Reshaping a helical minibinder against an ABM domain-containing protein

The target, an ABM domain-containing protein: MGTQILTEVAARVDAQREEELLVGFHRLLQGPVPDGLVRTELLRGADGEWRIQTLWASREALDAMRALPEPPAAPSLFRSVGAEPHLAILEVAGQYADPVP

The starting binder, 80 residues long: SNMTKAELKARLAKLKERLENFKQAKKNTKAEWKELKKETKGKPTEIQIKMYDYKMEWYDNKIAETKEDIKETKEAIKQA

Modelled complex:
Amino acid sequence: MGTQILTEVAARVDAQREEELLVGFHRLLQGPVPDGLVRTELLRGADGEWRIQTLWASREALDAMRALPEPPAAPSLFRSVGAEPHLAILEVAGQYADPVP
Amino acid sequence: SNMTKAELKARLAKLKERLENFKQAKKNTKAEWKELKKETKGKPTEIQIKMYDYKMEWYDNKIAETKEDIKETKEAIKQA
Repeated sequence: MGTQILTEVAARVDAQREEELLVGFHRLLQGPVPDGLVRTELLRGADGEWRIQTLWASREALDAMRALPEPPAAPSLFRSVGAEPHLAILEVAGQYADPVP
Repeated sequence: SNMTKAELKARLAKLKERLENFKQAKKNTKAEWKELKKETKGKPTEIQIKMYDYKMEWYDNKIAETKEDIKETKEAIKQA
């Protein structure tokens, strides 16, 4: 097992496009999920900021997804609603997760 | 450690398949763009234009990267 990887895609989304973003994210969850995707979350921040965080089981899983013949889904979703996303790739150095409170 | 010649040849075959997949995806995207221009009577939205440009740049970058990986793998096979 390699180190888990978190990808964070963040963008400012116009208020009139937020419903499109939510619907689009839901549709992504209805489709096929890349191997090694552990979880993904759409997060609302302050002042029109949004983030999609995706936890990958390993660097190898992330690399395999990036070798697929389609652009990554999260940046594409933000671009489809007129936003300009930016990506951060982070290694998980520590974590705690409690199953649903 | 260094890959065997057999392992390098398997990698080369996989890289060639990836290259063809990216090229086909680029062709499909161009075809979809032609249909979108017809549907919008030559006036696609700014979002539609930017999405097309992004996808085309993505495929061009992946094609170039994969071609370089193929070149490097072929050189490694010669040295194995």

The site on the target centered on a loop, Leu68-Pro69-Glu70-Pro71-Pro72, with helical Arg66 and Ala67 before it and Pro75, Ser76, Arg79, Ser80 and Gly82 beyond. From the binder's first helix, Arg18, Asn21, Phe22 and Ala25 covered the stretch from Ala67 to Pro69. From its second, Ile47, Met51, Tyr54 and Trp58 lay along the rest, while Tyr59 and Lys62 made hydrogen bonds to the target's backbone.

Nothing was measured in a laboratory: all structures and outcomes were computed. Each variant was made by substitution in the current lead, the best binder up to that point.

Carrying tyrosine 59 to histidine, the binder was predicted to bind more strongly than the starting design. Tyrosine had hydrogen bonded to the backbone of target Pro69 and rested on Pro71, whereas the smaller histidine only grazed both, so the contacts did not explain the gain. This variant became the current lead.

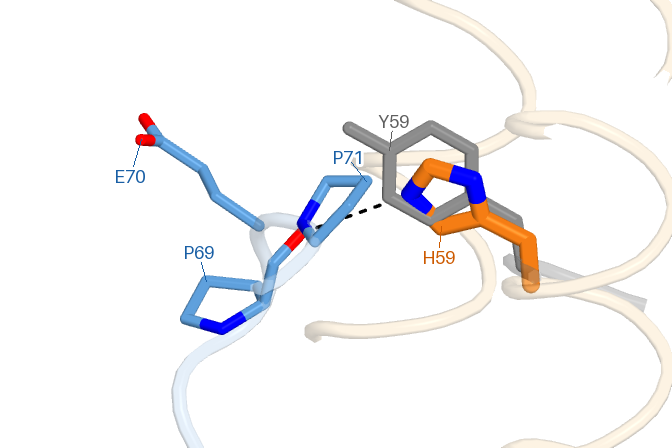
Tyrosine 59 to histidine beside Pro69, Glu70 and Pro71, with the old side chain gray, the new one orange and target residues blue. Here and below, any dashes link polar atoms that lie close in one sampled model; the discussion ignores those that don't recur across predictions.

Judged against the current lead, phenylalanine 22 to methionine conferred no real change in predicted binding. The ring had covered target Ala67, Leu68 and Pro69, and methionine still reached Ala67 and Pro69. A long, flexible hydrophobic chain could apparently stand in for the ring. The lead kept Phe22.

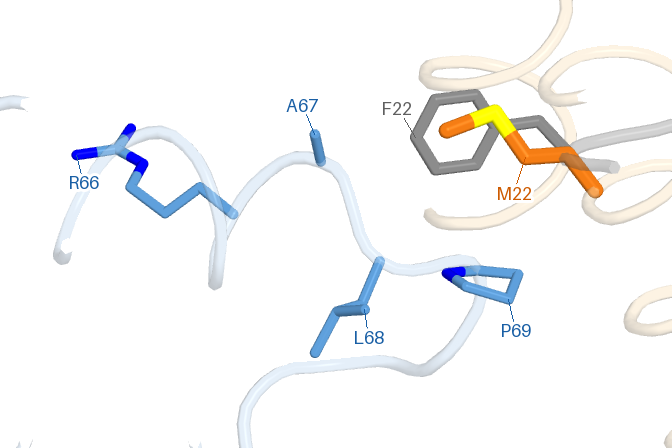
Phenylalanine 22 to methionine, with target Ala67, Leu68 and Pro69.

Methionine 51 to tyrosine seemed to diminish the modelled affinity. Tyrosine met the same target residues as methionine, Ser76, Arg79 and Ser80, but binder Ile47 shifted from Ser80 to Val81 and binder Lys55 came against Pro71. The rigid ring may have disturbed the fit of the second helix, and it was not kept.

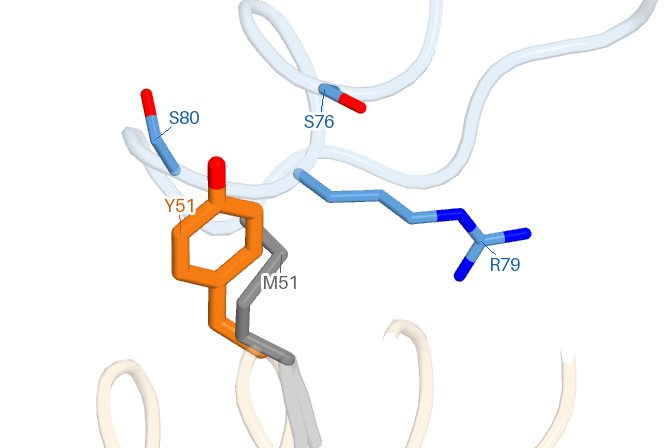
Methionine 51 to tyrosine, with target Ser76, Arg79 and Ser80.

With tyrosine 54 to asparagine, the binder was expected to be much weaker than the lead. Tyrosine had spanned target Pro71 and Arg79, but asparagine reached only Arg79. Binder Ile47 also left Ser80, though Lys55 gained contact with Pro71. Proline rings pack well against aromatic faces, which a short amide probably could not replace.

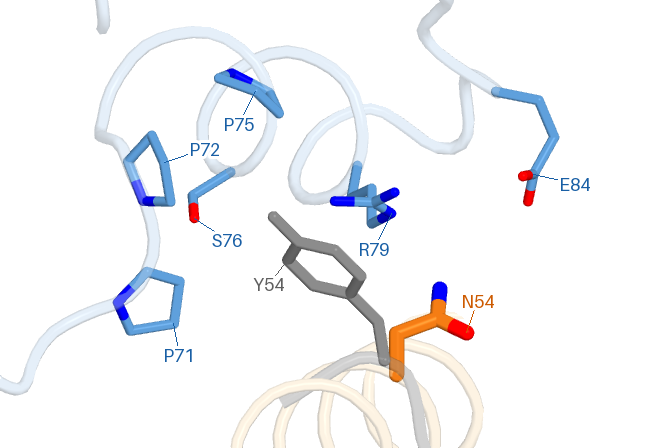
Tyrosine 54 to asparagine amid target Pro71, Pro75, Ser76 and Arg79.

Compared with the lead, methionine 51 to aspartate greatly reduced predicted binding. Methionine's packing on target Ser76, Arg79 and Ser80 gave way to a glancing contact with Arg79. An acid near an arginine can look attractive, but this one was probably too short and polar to cover the surface.

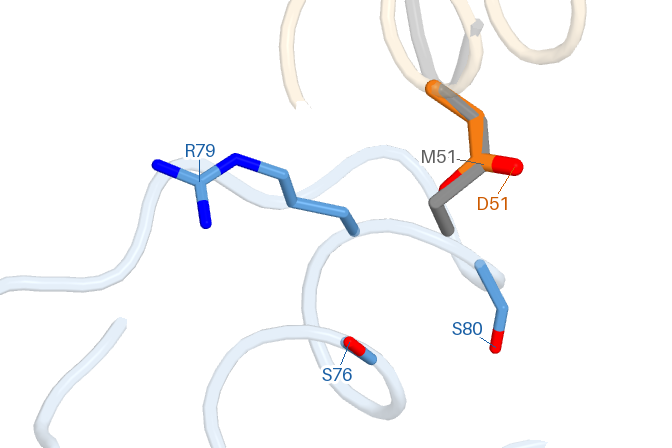
Methionine 51 to aspartate, with target Ser76, Arg79 and Ser80.

Lysine 62 to tyrosine appeared to cut the computed affinity sharply. Lysine had donated a hydrogen bond to the backbone of target Arg66, despite lying near that residue's positive charge. The variant could not be placed reliably on the target, so its contacts were unknown. Loss of that bond and the added bulk were both plausible causes.

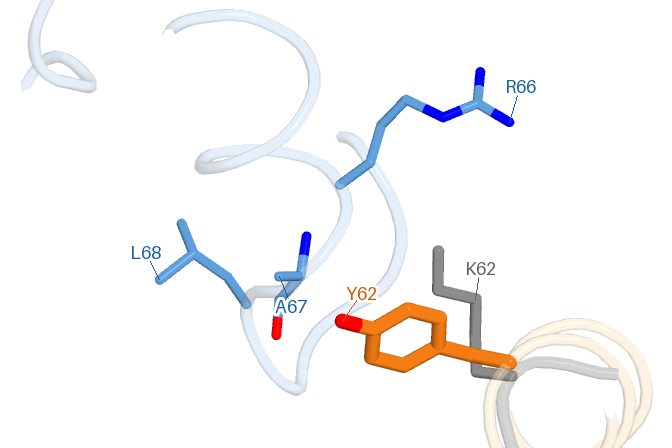
Lysine 62 to tyrosine, laid onto the earlier design's pose, near target Arg66, Ala67 and Leu68.

Carrying methionine 51 to glutamate, the binder was predicted to be weaker than the lead. Glutamate lay against target Arg79 and Ser80 but missed Ser76, and binder Tyr54 lost Pro71. Its extra methylene may explain why it fared less badly than aspartate, yet the lead kept methionine.

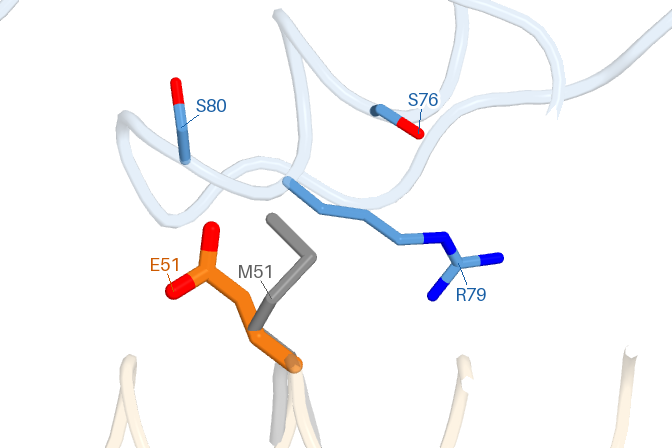
Methionine 51 to glutamate, with target Ser76, Arg79 and Ser80.

Judged against the lead, arginine 18 to isoleucine together with tyrosine 54 to tryptophan conferred improved binding in the prediction. Isoleucine hardly reached target Ala67, where arginine had packed. Tryptophan kept tyrosine's contacts with target Pro71 and Arg79 and extended to Pro75 and Ser76, while binder Lys55 settled against Pro71. The broader ring offered an appealing explanation, but neither substitution was tested alone, so the credit could not be divided. Both entered the current lead.

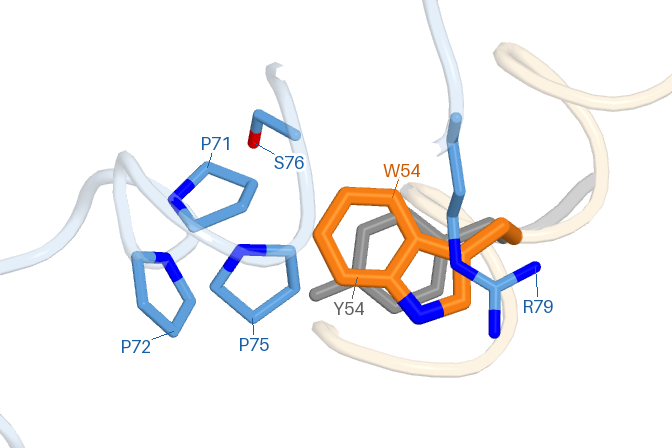
Tyrosine 54 to tryptophan amid target Pro71, Pro75, Ser76 and Arg79.

Methionine 51 to tryptophan seemed to lower the modelled affinity severely. The new ring touched target Ser76 and Arg79 but not Ser80. Its binder neighbors suffered too, with Ile47 losing Ser80 and Trp54 losing Pro75 and Ser76. Large rings a helical turn apart probably competed for the same space.

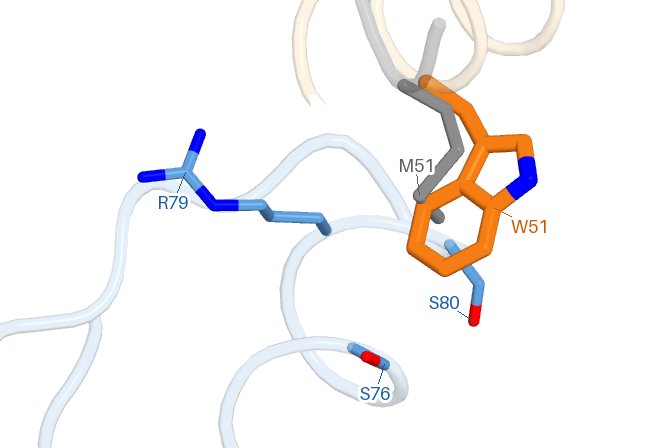
Methionine 51 to tryptophan, with target Ser76, Arg79 and Ser80.

With threonine 29 to glutamate, the binder was expected to bind about as well as the lead. Neither side chain at this first-helix position made any lasting contact with the target, so the added charge presumably had little to act on. Threonine stayed.

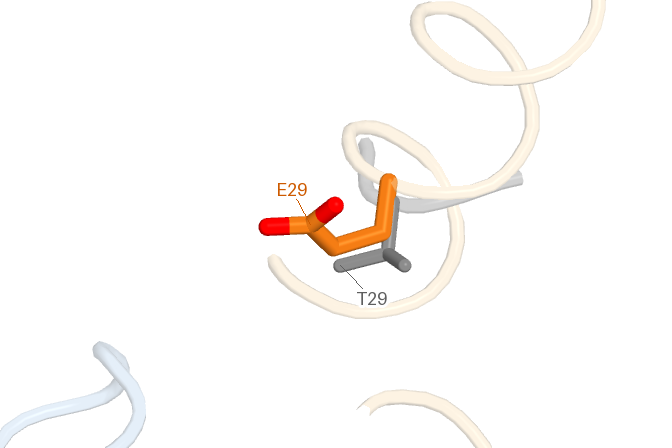
Threonine 29 to glutamate, with no target residue near enough to be drawn.

Relative to the lead, methionine 51 to glutamine diminished predicted binding. Glutamine formed a hydrogen bond to the backbone of target Ser76 and kept contact with Ser80, but gave up Arg79. It resembles methionine in length and has no charge, which suggested that hydrophobic packing was worth more here than the new bond.

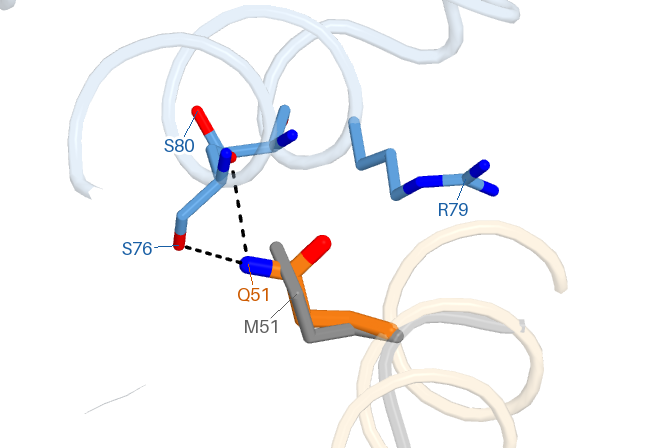
Methionine 51 to glutamine, with target Ser76, Arg79 and Ser80.

Lysine 62 to glutamate appeared to weaken the computed affinity. The substitution removed the like-charge pairing with target Arg66, but a carboxylate cannot donate a hydrogen bond to the backbone, and glutamate merely brushed that residue. Binder Phe22 also lost Leu68, and binder His59 lost a hydrogen bond to the Pro69 backbone that it made in this lead. Lysine's bond seemed to outweigh any repulsion.

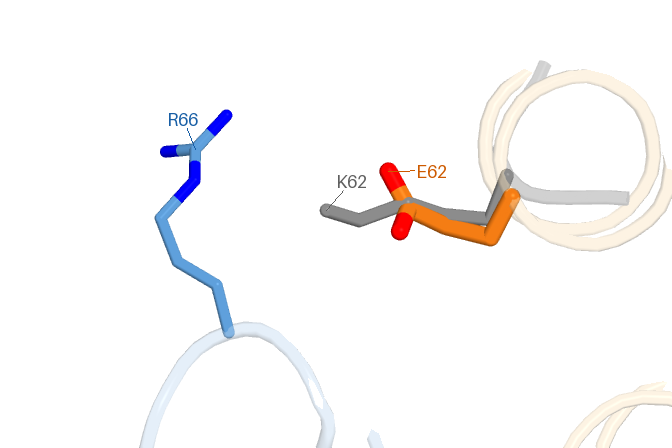
Lysine 62 to glutamate beside target Arg66.

Carrying lysine 62 to arginine, the binder was predicted to be little different from the lead. Arginine preserved both the hydrogen bond to the backbone of target Arg66 and the nearby like charge, although binder Met51 slipped off Ser76. This supported the idea that the position needed a long, flexible donor. Lys62 was retained.

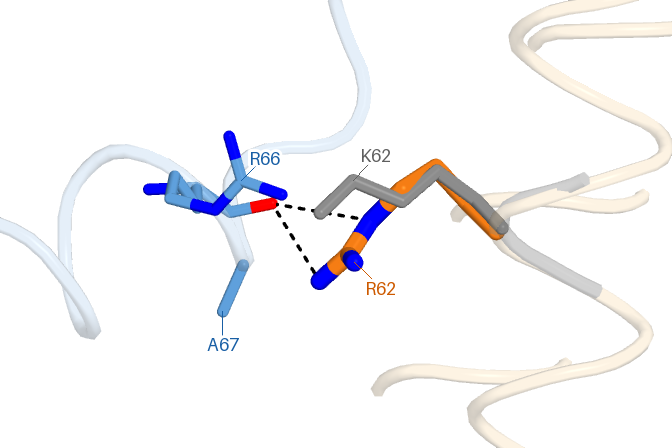
Lysine 62 to arginine beside target Arg66 and Ala67.

Judged against the lead, isoleucine 47 to methionine conferred poorer predicted binding. Isoleucine had rested on target Ser80 and Gly82, and methionine held only Gly82. Binder Met51 lost Ser76 and binder Lys55 lost Pro71, so the compact, branched side chain may have helped seat the whole second helix.

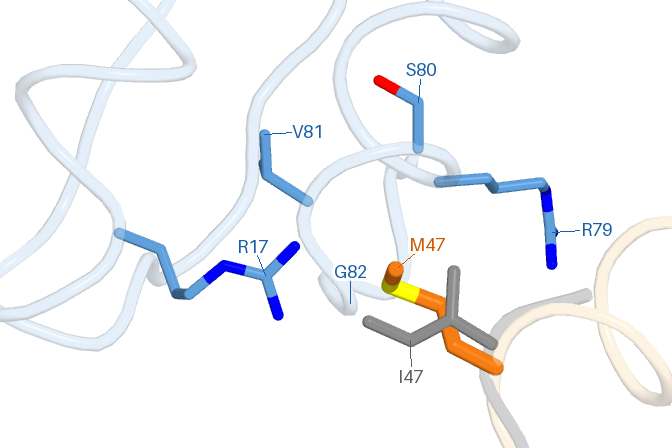
Isoleucine 47 to methionine near target Ser80, Val81 and Gly82.

Alanine 25 to leucine seemed to diminish the modelled affinity drastically. Alanine's methyl group had sat directly against target Pro69, and no trustworthy binding arrangement emerged with leucine. The likeliest reading was that the gap between the first helix and the target loop was too narrow for it.

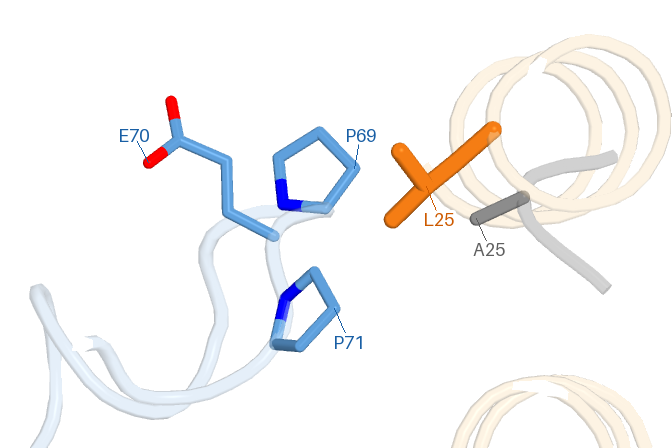
Alanine 25 to leucine beside target Pro69, Glu70 and Pro71.

With lysine 62 to tyrosine, now in the lead containing Ile18 and Trp54, the binder was again predicted to be far weaker. Lysine's bond to the backbone of target Arg66 was given up, and once more the variant's placement was uncertain. The intervening changes had apparently made no allowance for a ring here.

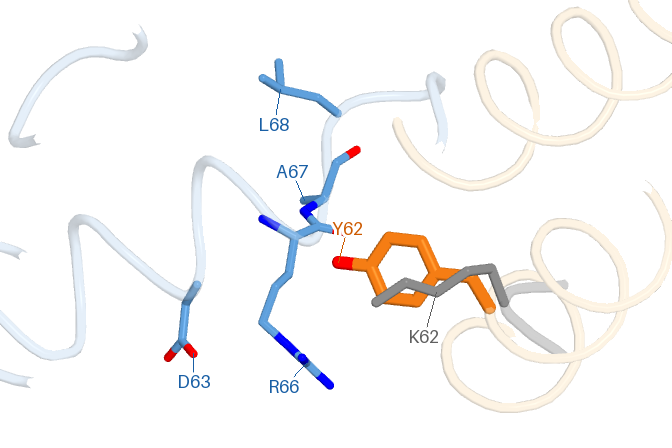
Lysine 62 to tyrosine, laid onto the earlier design's pose, near target Asp63, Arg66, Ala67 and Leu68.

Compared with the lead, alanine 25 to serine improved predicted binding. Serine kept alanine's packing against target Pro69 and added a hydrogen bond to its backbone. Unlike leucine, the small hydroxyl group probably fitted the narrow gap, where it found a polar partner. This variant became the current lead.

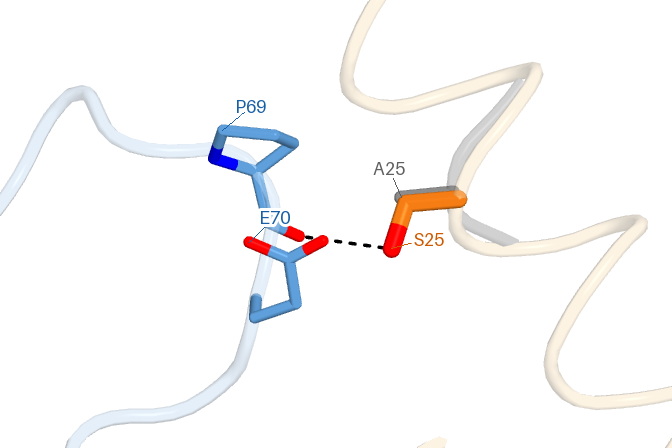
Alanine 25 to serine beside target Pro69 and Glu70.

Phenylalanine 22 to leucine appeared to reduce the computed affinity greatly. Leucine held target Pro69 but lost Ala67 and Leu68. Binder His59 lost its bond to the Pro69 backbone, binder Lys62 moved away from the charge of Arg66, and binder Ile47 met target Arg17, suggesting a shifted pose. Since methionine had reached Ala67 and been tolerated, reach seemed to matter as well as hydrophobicity. Phe22 stayed.

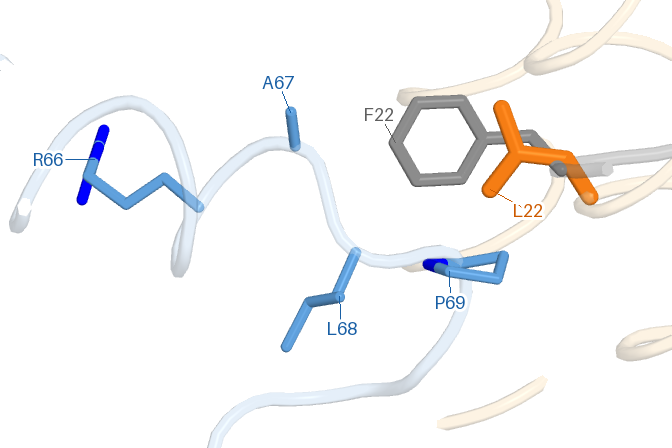
Phenylalanine 22 to leucine, with target Ala67, Leu68 and Pro69.

The best design overall combined tyrosine 59 to histidine, arginine 18 to isoleucine, tyrosine 54 to tryptophan and alanine 25 to serine. It was predicted to bind far better than the starting design, and its interface was modelled with confidence.

Its sequence: SNMTKAELKARLAKLKEILENFKQSKKNTKAEWKELKKETKGKPTEIQIKMYDWKMEWHDNKIAETKEDIKETKEAIKQA

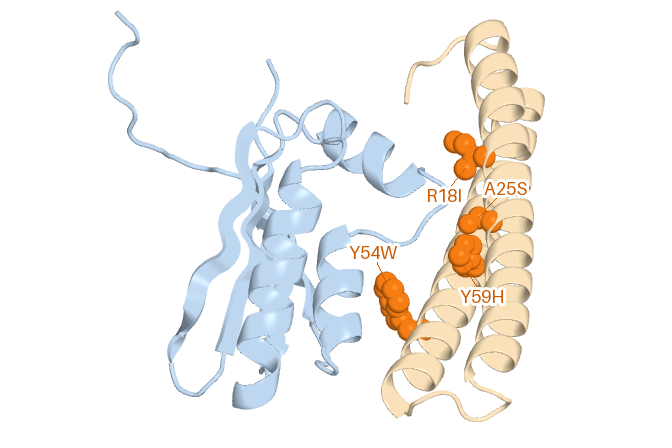
The final complex, with the target pale blue, the binder pale orange and the side chains that differ from the start as orange spheres.

On this target, the predictions favored aromatic cover over the proline-rich surface. Binder Trp54 spanned target Pro71, Pro75, Ser76 and Arg79, although its benefit was seen only alongside Ile18. Binder Trp58 lay along Pro69 to Pro72, with Asn21 and Lys55 also touching that loop, but none of these was varied. Position 22 called for a hydrophobic side chain long enough to reach both Ala67 and Pro69, either phenylalanine or methionine. Around target Arg79 to Gly82, the preferred residues were branched isoleucine at binder position 47 and slender, nonpolar methionine at 51.

The favored hydrogen bonds went to the target's backbone: from a small serine at binder position 25 and histidine at 59 to Pro69, and from lysine or arginine at 62 to Arg66. The predictions argued against bulk at 25, leucine at 22, methionine at 47, a short polar residue at 54, rings or polar groups at 51, and tyrosine at 62. They also gave no reward for placing acids at 51 or 62 opposite the target's arginines, where packing and a backbone hydrogen bond appeared to count for more than matching charges.